# A helical minibinder for a Bacteroidota response regulatory domain

The starting design was a 68-residue minibinder that laid its second and third helices against a response regulatory domain-containing protein from Bacteroidota.

Target sequence: MNFRKTFIKMKIILIIEDNDDIRENTCELLELEGYRVLAADNGKTGLILAKENKPDVILCDIMMPEADGYEVFNALKDDPDTSSIPFVFLTASVEKKAVETGFGMGAKGYIQKPFDPQELFEVITNCLKEL

Starting binder sequence: SPAEERIEESIAAIREILEEGRDPEVLRLLRELLRFMRKAGLPEEEKARFLEEISEIFRELRERAAAQ

Every structure and outcome here came from computation, and none was measured at the bench.

The binder's second helix followed an acidic target helix, with Arg31, Arg35 and Arg38 facing the target's Asp21, Glu24, Glu28 and Glu31. Binder residues Leu34, Met37 and Leu51 covered the target's Leu29 and Leu32. Farther along the third helix, the binder's Ser55, Phe58, Arg59 and Arg62 met the target stretch from Gln112 to Glu119. This design was our first running best.

## 1. S55N and R62L

If S55N and R62L were made together, the binder was predicted to bind far worse. Its Ser55 had hydrogen-bonded to the target's Asp116, while Arg62 had bonded to the backbone of Gln112 and paired with Glu119. Leucine can do neither of arginine's jobs, but the candidate could not be placed reliably, leaving the cause open. We kept the starting design.

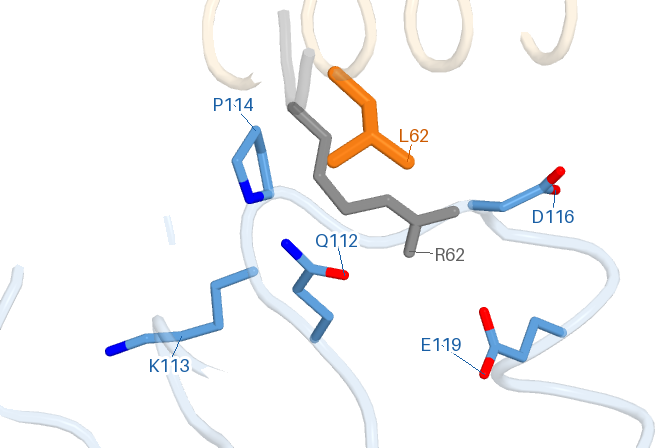
R62L is shown near target Gln112, Pro114 and Glu119, with the old side chain gray, the new one orange and target residues blue. Only one of the repeated predictions is pictured each time, with dashes for its possible hydrogen bonds; the text goes by what most predictions agree on, which may be fewer bonds.

## 2. R38E and A66S

Consider R38E with A66S, which greatly weakened predicted binding. The binder's Arg38 had formed salt bridges with the target's Glu28 and Glu31. Glu38 still touched Leu32, but set a negative charge beside both acids. That repulsion plausibly outweighed the new hydrogen bond from binder Ser66 to target Gln112. Neither mutation was kept.

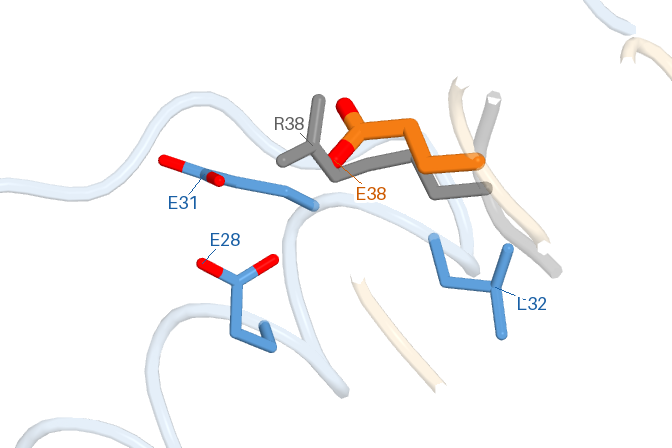
R38E is shown with target Glu28, Glu31 and Leu32.

## 3. L27E and L34A

When we put L27E and L34A into the binder, predicted affinity fell sharply, and no dependable arrangement emerged. Leu27 had made a backbone hydrogen bond with the target's Asn25, and Leu34 had rested on Glu28 and Leu29. Adding an acid near an acidic helix and trimming a hydrophobic contact could each have hurt. The running best stood.

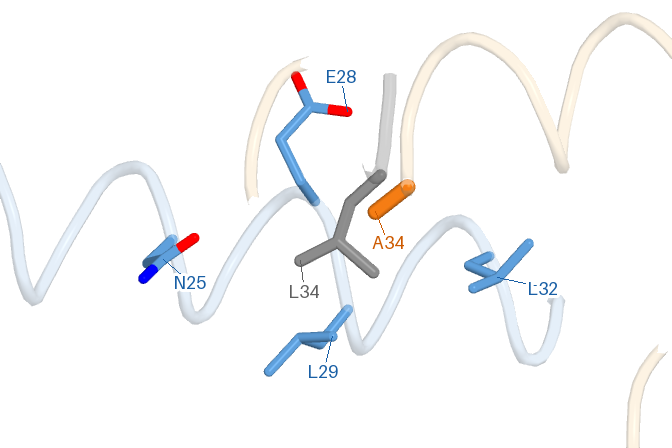
L34A is shown with target Asn25, Glu28, Leu29 and Leu32.

## 4. E44K and A66S

As for E44K with A66S, predicted binding was essentially unaffected. The binder's Glu44 had paired with the target's Lys5 while sitting near the like-charged Glu33, and Lys44 engaged neither. Binder Lys47 also ceased to lie near Lys5, and Ser66 again bonded to Gln112. These edge contacts may have been minor, or may have cancelled. We kept the starting design.

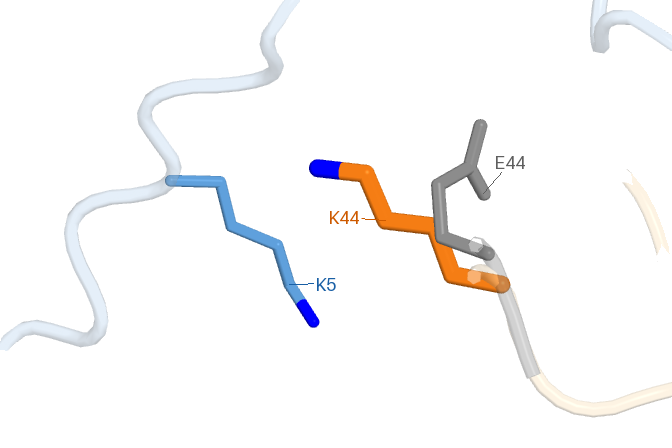
E44K is shown with target Lys5.

## 5. R38A and L51V

R38A with L51V left predicted affinity severely compromised. Ala38 gave up the salt bridges to the target's Glu28 and Glu31, and Val51 only grazed Leu32, where leucine had sat snugly. The binder also lost Ser55's bond to Asp116 and Arg62's contact with Pro114. Shortening both side chains seemed to loosen the wider interface, and neither mutation went forward.

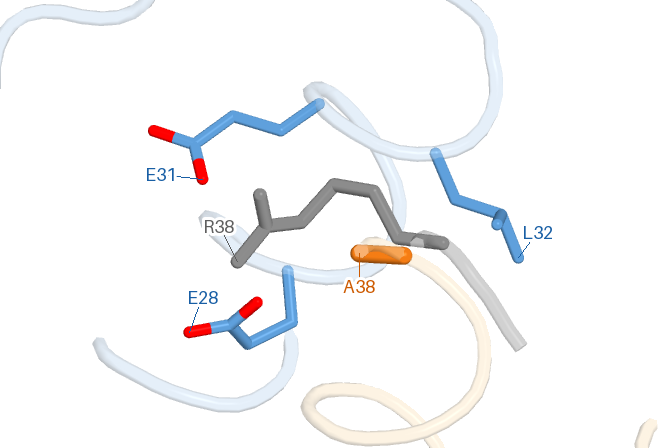
R38A is shown with target Glu28, Glu31 and Leu32.

## 6. E46V

With E46V, modelled binding stayed about level with the running best. Neither glutamate nor valine at this binder position made lasting contact with the target, which probably explains why exchanging a charge for a hydrophobic group mattered so little. Glu46 stayed.

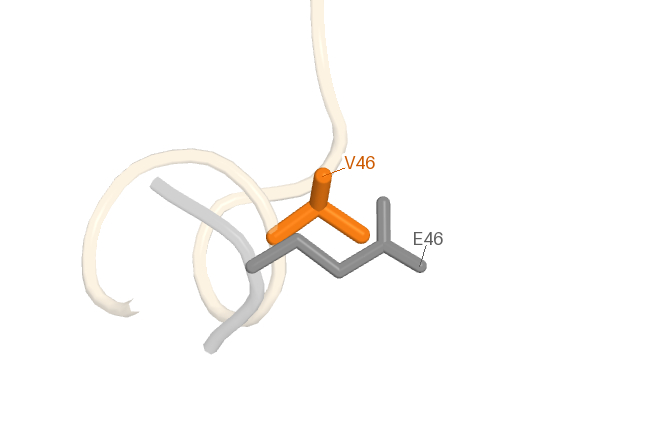
E46V is shown with no target residue near enough to draw.

## 7. L51A and R62E

If L51A and R62E were combined, the binder was expected to bind much more weakly. Alanine offered less surface to cover the target's Leu32, and glutamate reversed the charge that had paired with Glu119. Either was a plausible cause, but the candidate's position was too uncertain to read new contacts. Both mutations were dropped.

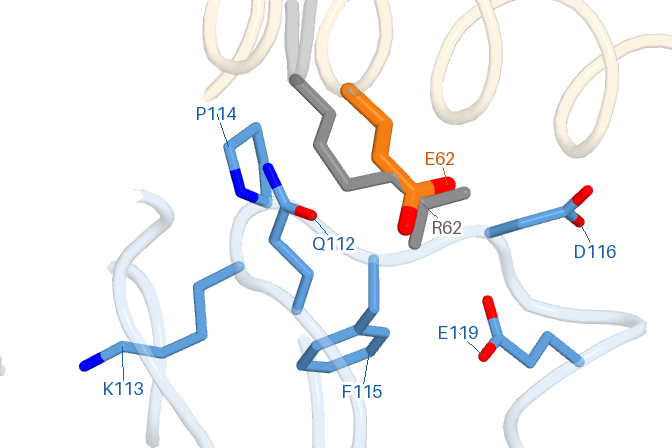
R62E is shown with the target stretch from Gln112 to Asp116, and Glu119.

## 8. R38F and E44Q

Take R38F with E44Q, which worsened predicted binding. Phe38 still leaned on the target's Glu31 and Leu32 but could form no salt bridges, and Gln44 let go of Lys5. Elsewhere, binder Leu27 gained contact with Asp21 and Phe58 with Asn25, while Arg31 lost its pairing with Asp21 and Arg59 its packing against Asp116. The added packing apparently could not replace the lost charge pairs, so the running best remained.

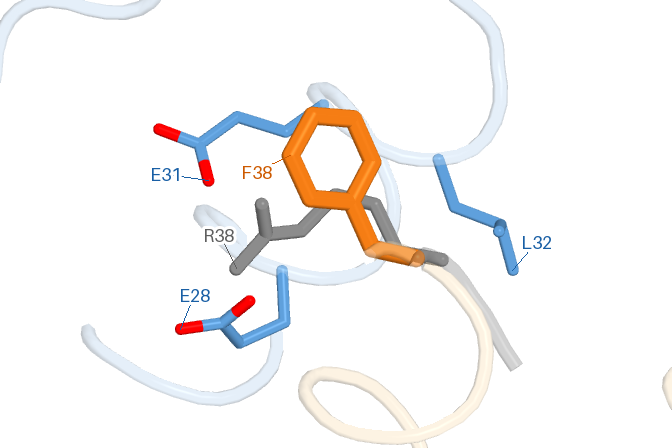
R38F is shown with target Glu28, Glu31 and Leu32.

## 9. R38A and K47N

When R38A and K47N went into the binder, computed affinity dropped steeply, with no trustworthy placement on the target. Beyond removing Arg38's salt bridges, this candidate shortened Lys47, which had lain against the target's Leu32 and hydrogen-bonded to its backbone. Both mutations probably weakened the hold around that leucine, and neither was kept.

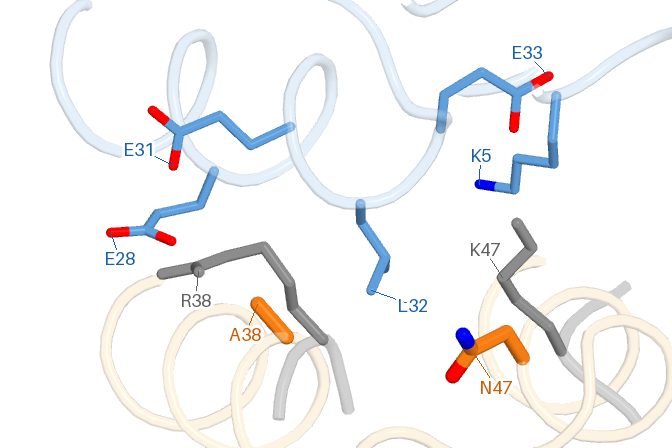
R38A and K47N are shown with target Lys5, Glu28, Glu31, Leu32 and Glu33.

## 10. A48R and S55A

On the matter of A48R and S55A, predicted binding improved. Binder Ala48 had made no regular contact, whereas Arg48 reached the target's Glu33 in a salt bridge. Ala55 traded serine's hydrogen bond to Asp116 for packing against Pro117. Binder Phe58 also gained Leu29, while Glu44 and Lys47 no longer engaged Lys5. Either the charge pair or the closer packing could have helped. This candidate became the running best, carrying both mutations forward.

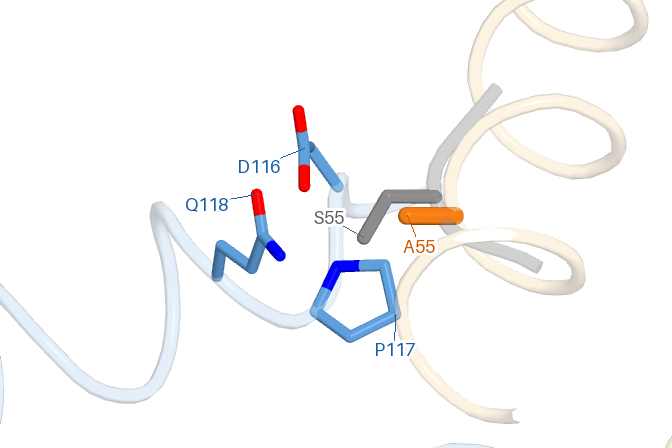
S55A is shown with target Asp116, Pro117 and Gln118.

## 11. M37F and R62Y

M37F with R62Y put predicted affinity far below the new running best. Phe37 contacted the target's Leu32, as methionine had. Tyr62 touched and hydrogen-bonded to Gln112, but lost arginine's contacts with Lys113 and Pro114 and its salt bridge to Glu119. That suggested trouble at position 62, although the bulkier Phe37 could have contributed. We kept neither.

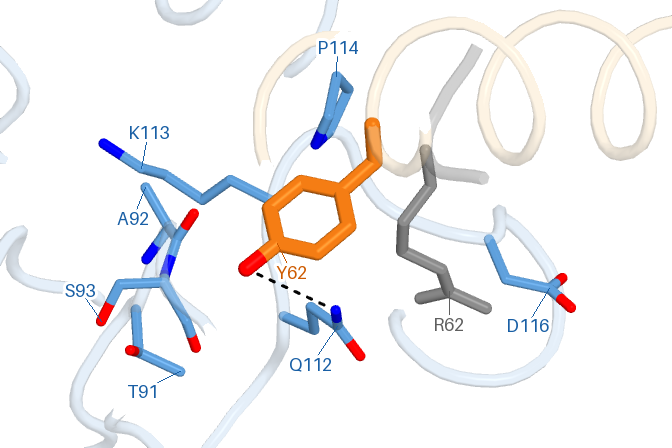
R62Y is shown with target residues including Gln112, Lys113 and Pro114.

## 12. R35E and R62Y

For R35E with R62Y, modelled binding deteriorated badly against the running best. Glu35 replaced a salt bridge to the target's Glu28 with a meeting of like charges. This time Tyr62 lay on Lys113 and Pro114, without the bonds to Gln112 or Glu119. Both helices had lost a charge pair, a likely reason for the decline, and the candidate was set aside.

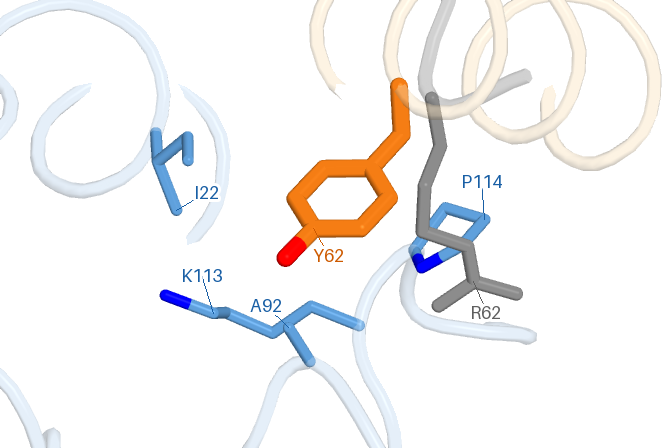
R62Y is shown with target Ile22, Ala92, Lys113 and Pro114, the old binder laid onto the new pose.

## 13. F58K

If F58K alone was made, the binder was predicted to bind far less well, and it found no convincing seat on the target. Phe58 had nestled among the target's Leu29, Phe115 and Pro117. Burying a charge among such nonpolar groups is costly, so this site appeared to need a hydrophobic side chain. Phe58 stayed.

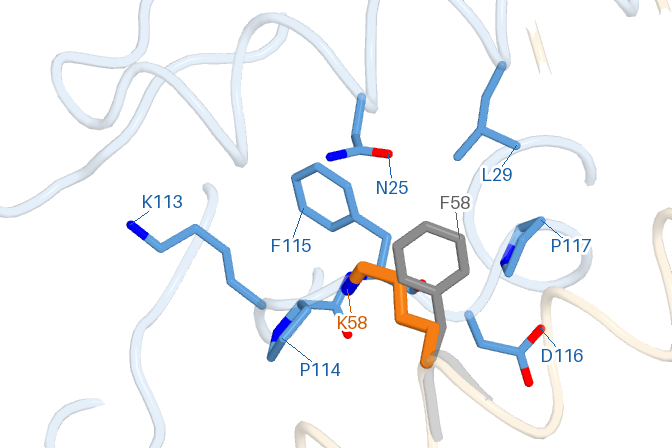
F58K is shown with target residues including Leu29, Phe115 and Pro117, the variant laid onto the earlier design's pose.

## 14. R38F

Consider R38F on its own, which greatly reduced predicted binding and left the binder's position unresolved. Here the loss could be assigned to replacing Arg38. Together with the earlier glutamate, alanine and phenylalanine candidates, it suggested that bulk was not enough, and that the target's Glu28 and Glu31 favored a positive partner. Arg38 was retained.

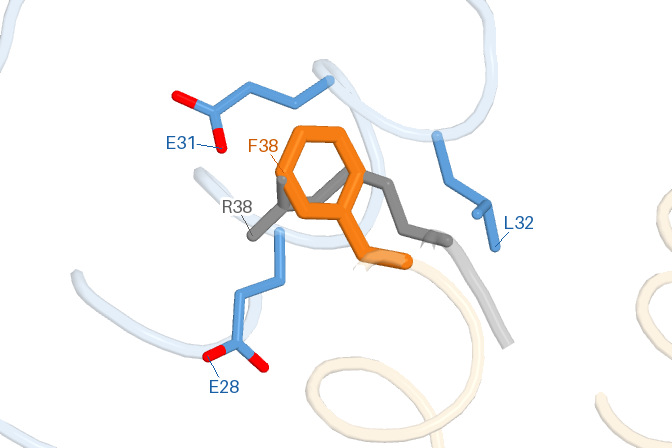
R38F is shown with target Glu28, Glu31 and Leu32.

## 15. L30V and R48I

When we introduced L30V and R48I, expected affinity fell a long way, and the complex could not be modelled with confidence. Binder Leu30 had only brushed the target's Asn25, while Arg48 had paired with Glu33. Isoleucine removed that charge, yet the starting design had held its position with Ala48, so the contacts did not fully explain the result. The running best stood.

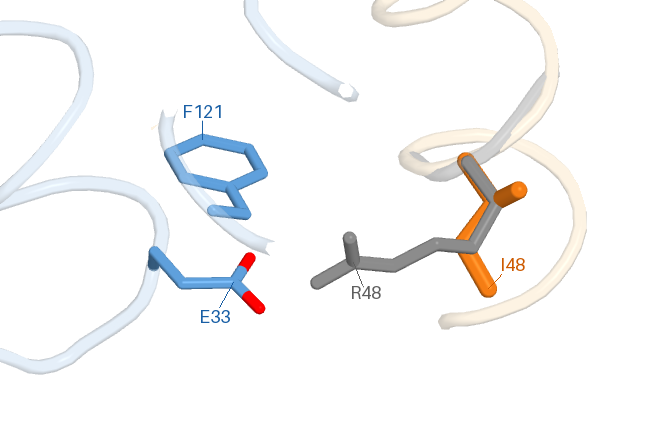
R48I is shown with target Glu33 and Phe121, the variant laid onto the earlier design's pose.

## 16. A55G

As for A55G, predicted binding improved. Binder Ala55 had pressed on the target's Pro117, whereas glycine only skimmed Asp116 and Pro117, and binder Phe58 gained contact with Pro114. Glycine usually costs helix stability, but removing the methyl group may have let the helix settle closer to the target loop. This candidate became the running best.

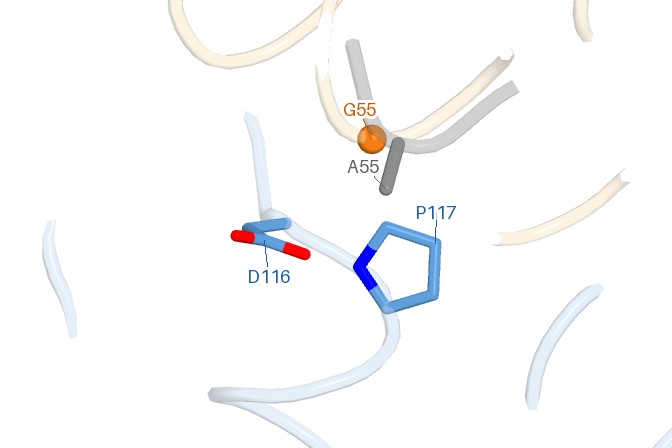
A55G is shown with target Asp116 and Pro117.

## 17. L27F and R31K

L27F with R31K raised predicted affinity above the running best. Leu27 had by now been touching the target's Asp21, and the larger Phe27 also reached Ile22 and Pro114. Lys31 kept the salt bridge to Glu24 but gave up the one to Asp21, and both positions retained their backbone bonds to Asn25. Broader hydrophobic contact was a plausible source of the gain, though the mutations were not separated. Both went forward.

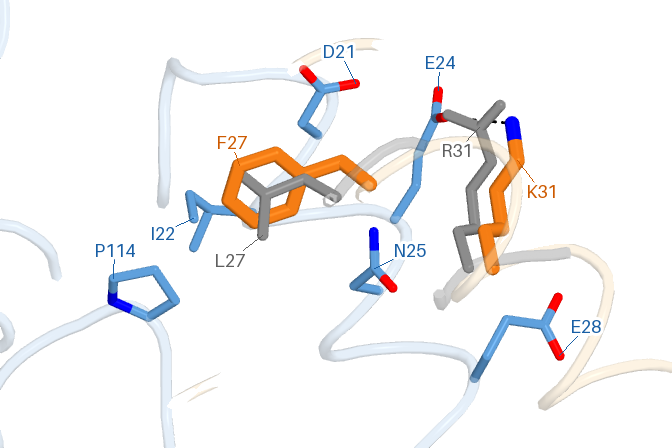
L27F and R31K are shown with target Asp21, Ile22, Glu24, Asn25, Glu28 and Pro114.

## What this target wants from a binder

The best design overall carried L27F, R31K, A48R and S55G, the last reached by way of alanine. It was predicted to bind far better than the start, with a confidently modelled interface.

Final binder sequence: SPAEERIEESIAAIREILEEGRDPEVFRLLKELLRFMRKAGLPEEEKRRFLEEIGEIFRELRERAAAQ

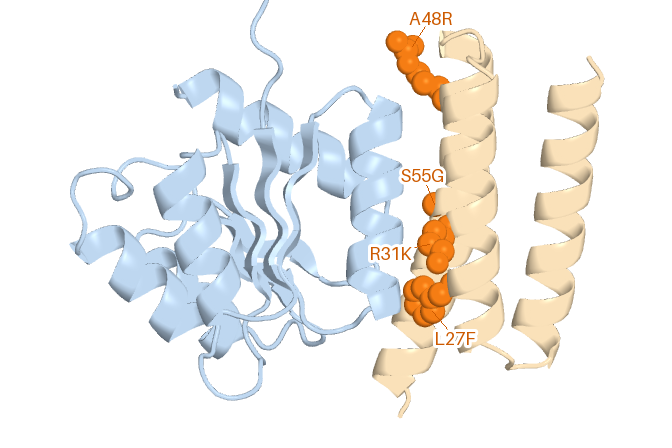
The whole final complex is shown with the target pale blue, the binder pale orange and side chains differing from the start as orange spheres.

The predictions favored positive side chains facing the target's acids: binder Lys31 at Glu24, Arg35 at Glu28, Arg38 at Glu28 and Glu31, Arg59 at Asp116, and Arg62 at Glu119. The evidence was firmest for Arg38, since Arg62 was only ever changed alongside another residue. Arg48 arrived in an improved candidate, but in the final model it was Lys47 that paired with the target's Glu33.

They also favored hydrophobic cover for the target's Leu29, Leu32 and the region from Pro114 to Pro117. Binder Phe58 was central, supported by Leu34, Met37 and Leu51, with Phe27 extending to Ile22. Position 55 did best with glycine, while changes at 44, 46 and 66 made little difference in the candidates that altered only those sites.

The predictions argued against acids facing the acidic helix, a charge at position 58, replacing Arg38 or Arg62, and shortening the leucines at 34 and 51, though those leucines were never tested alone.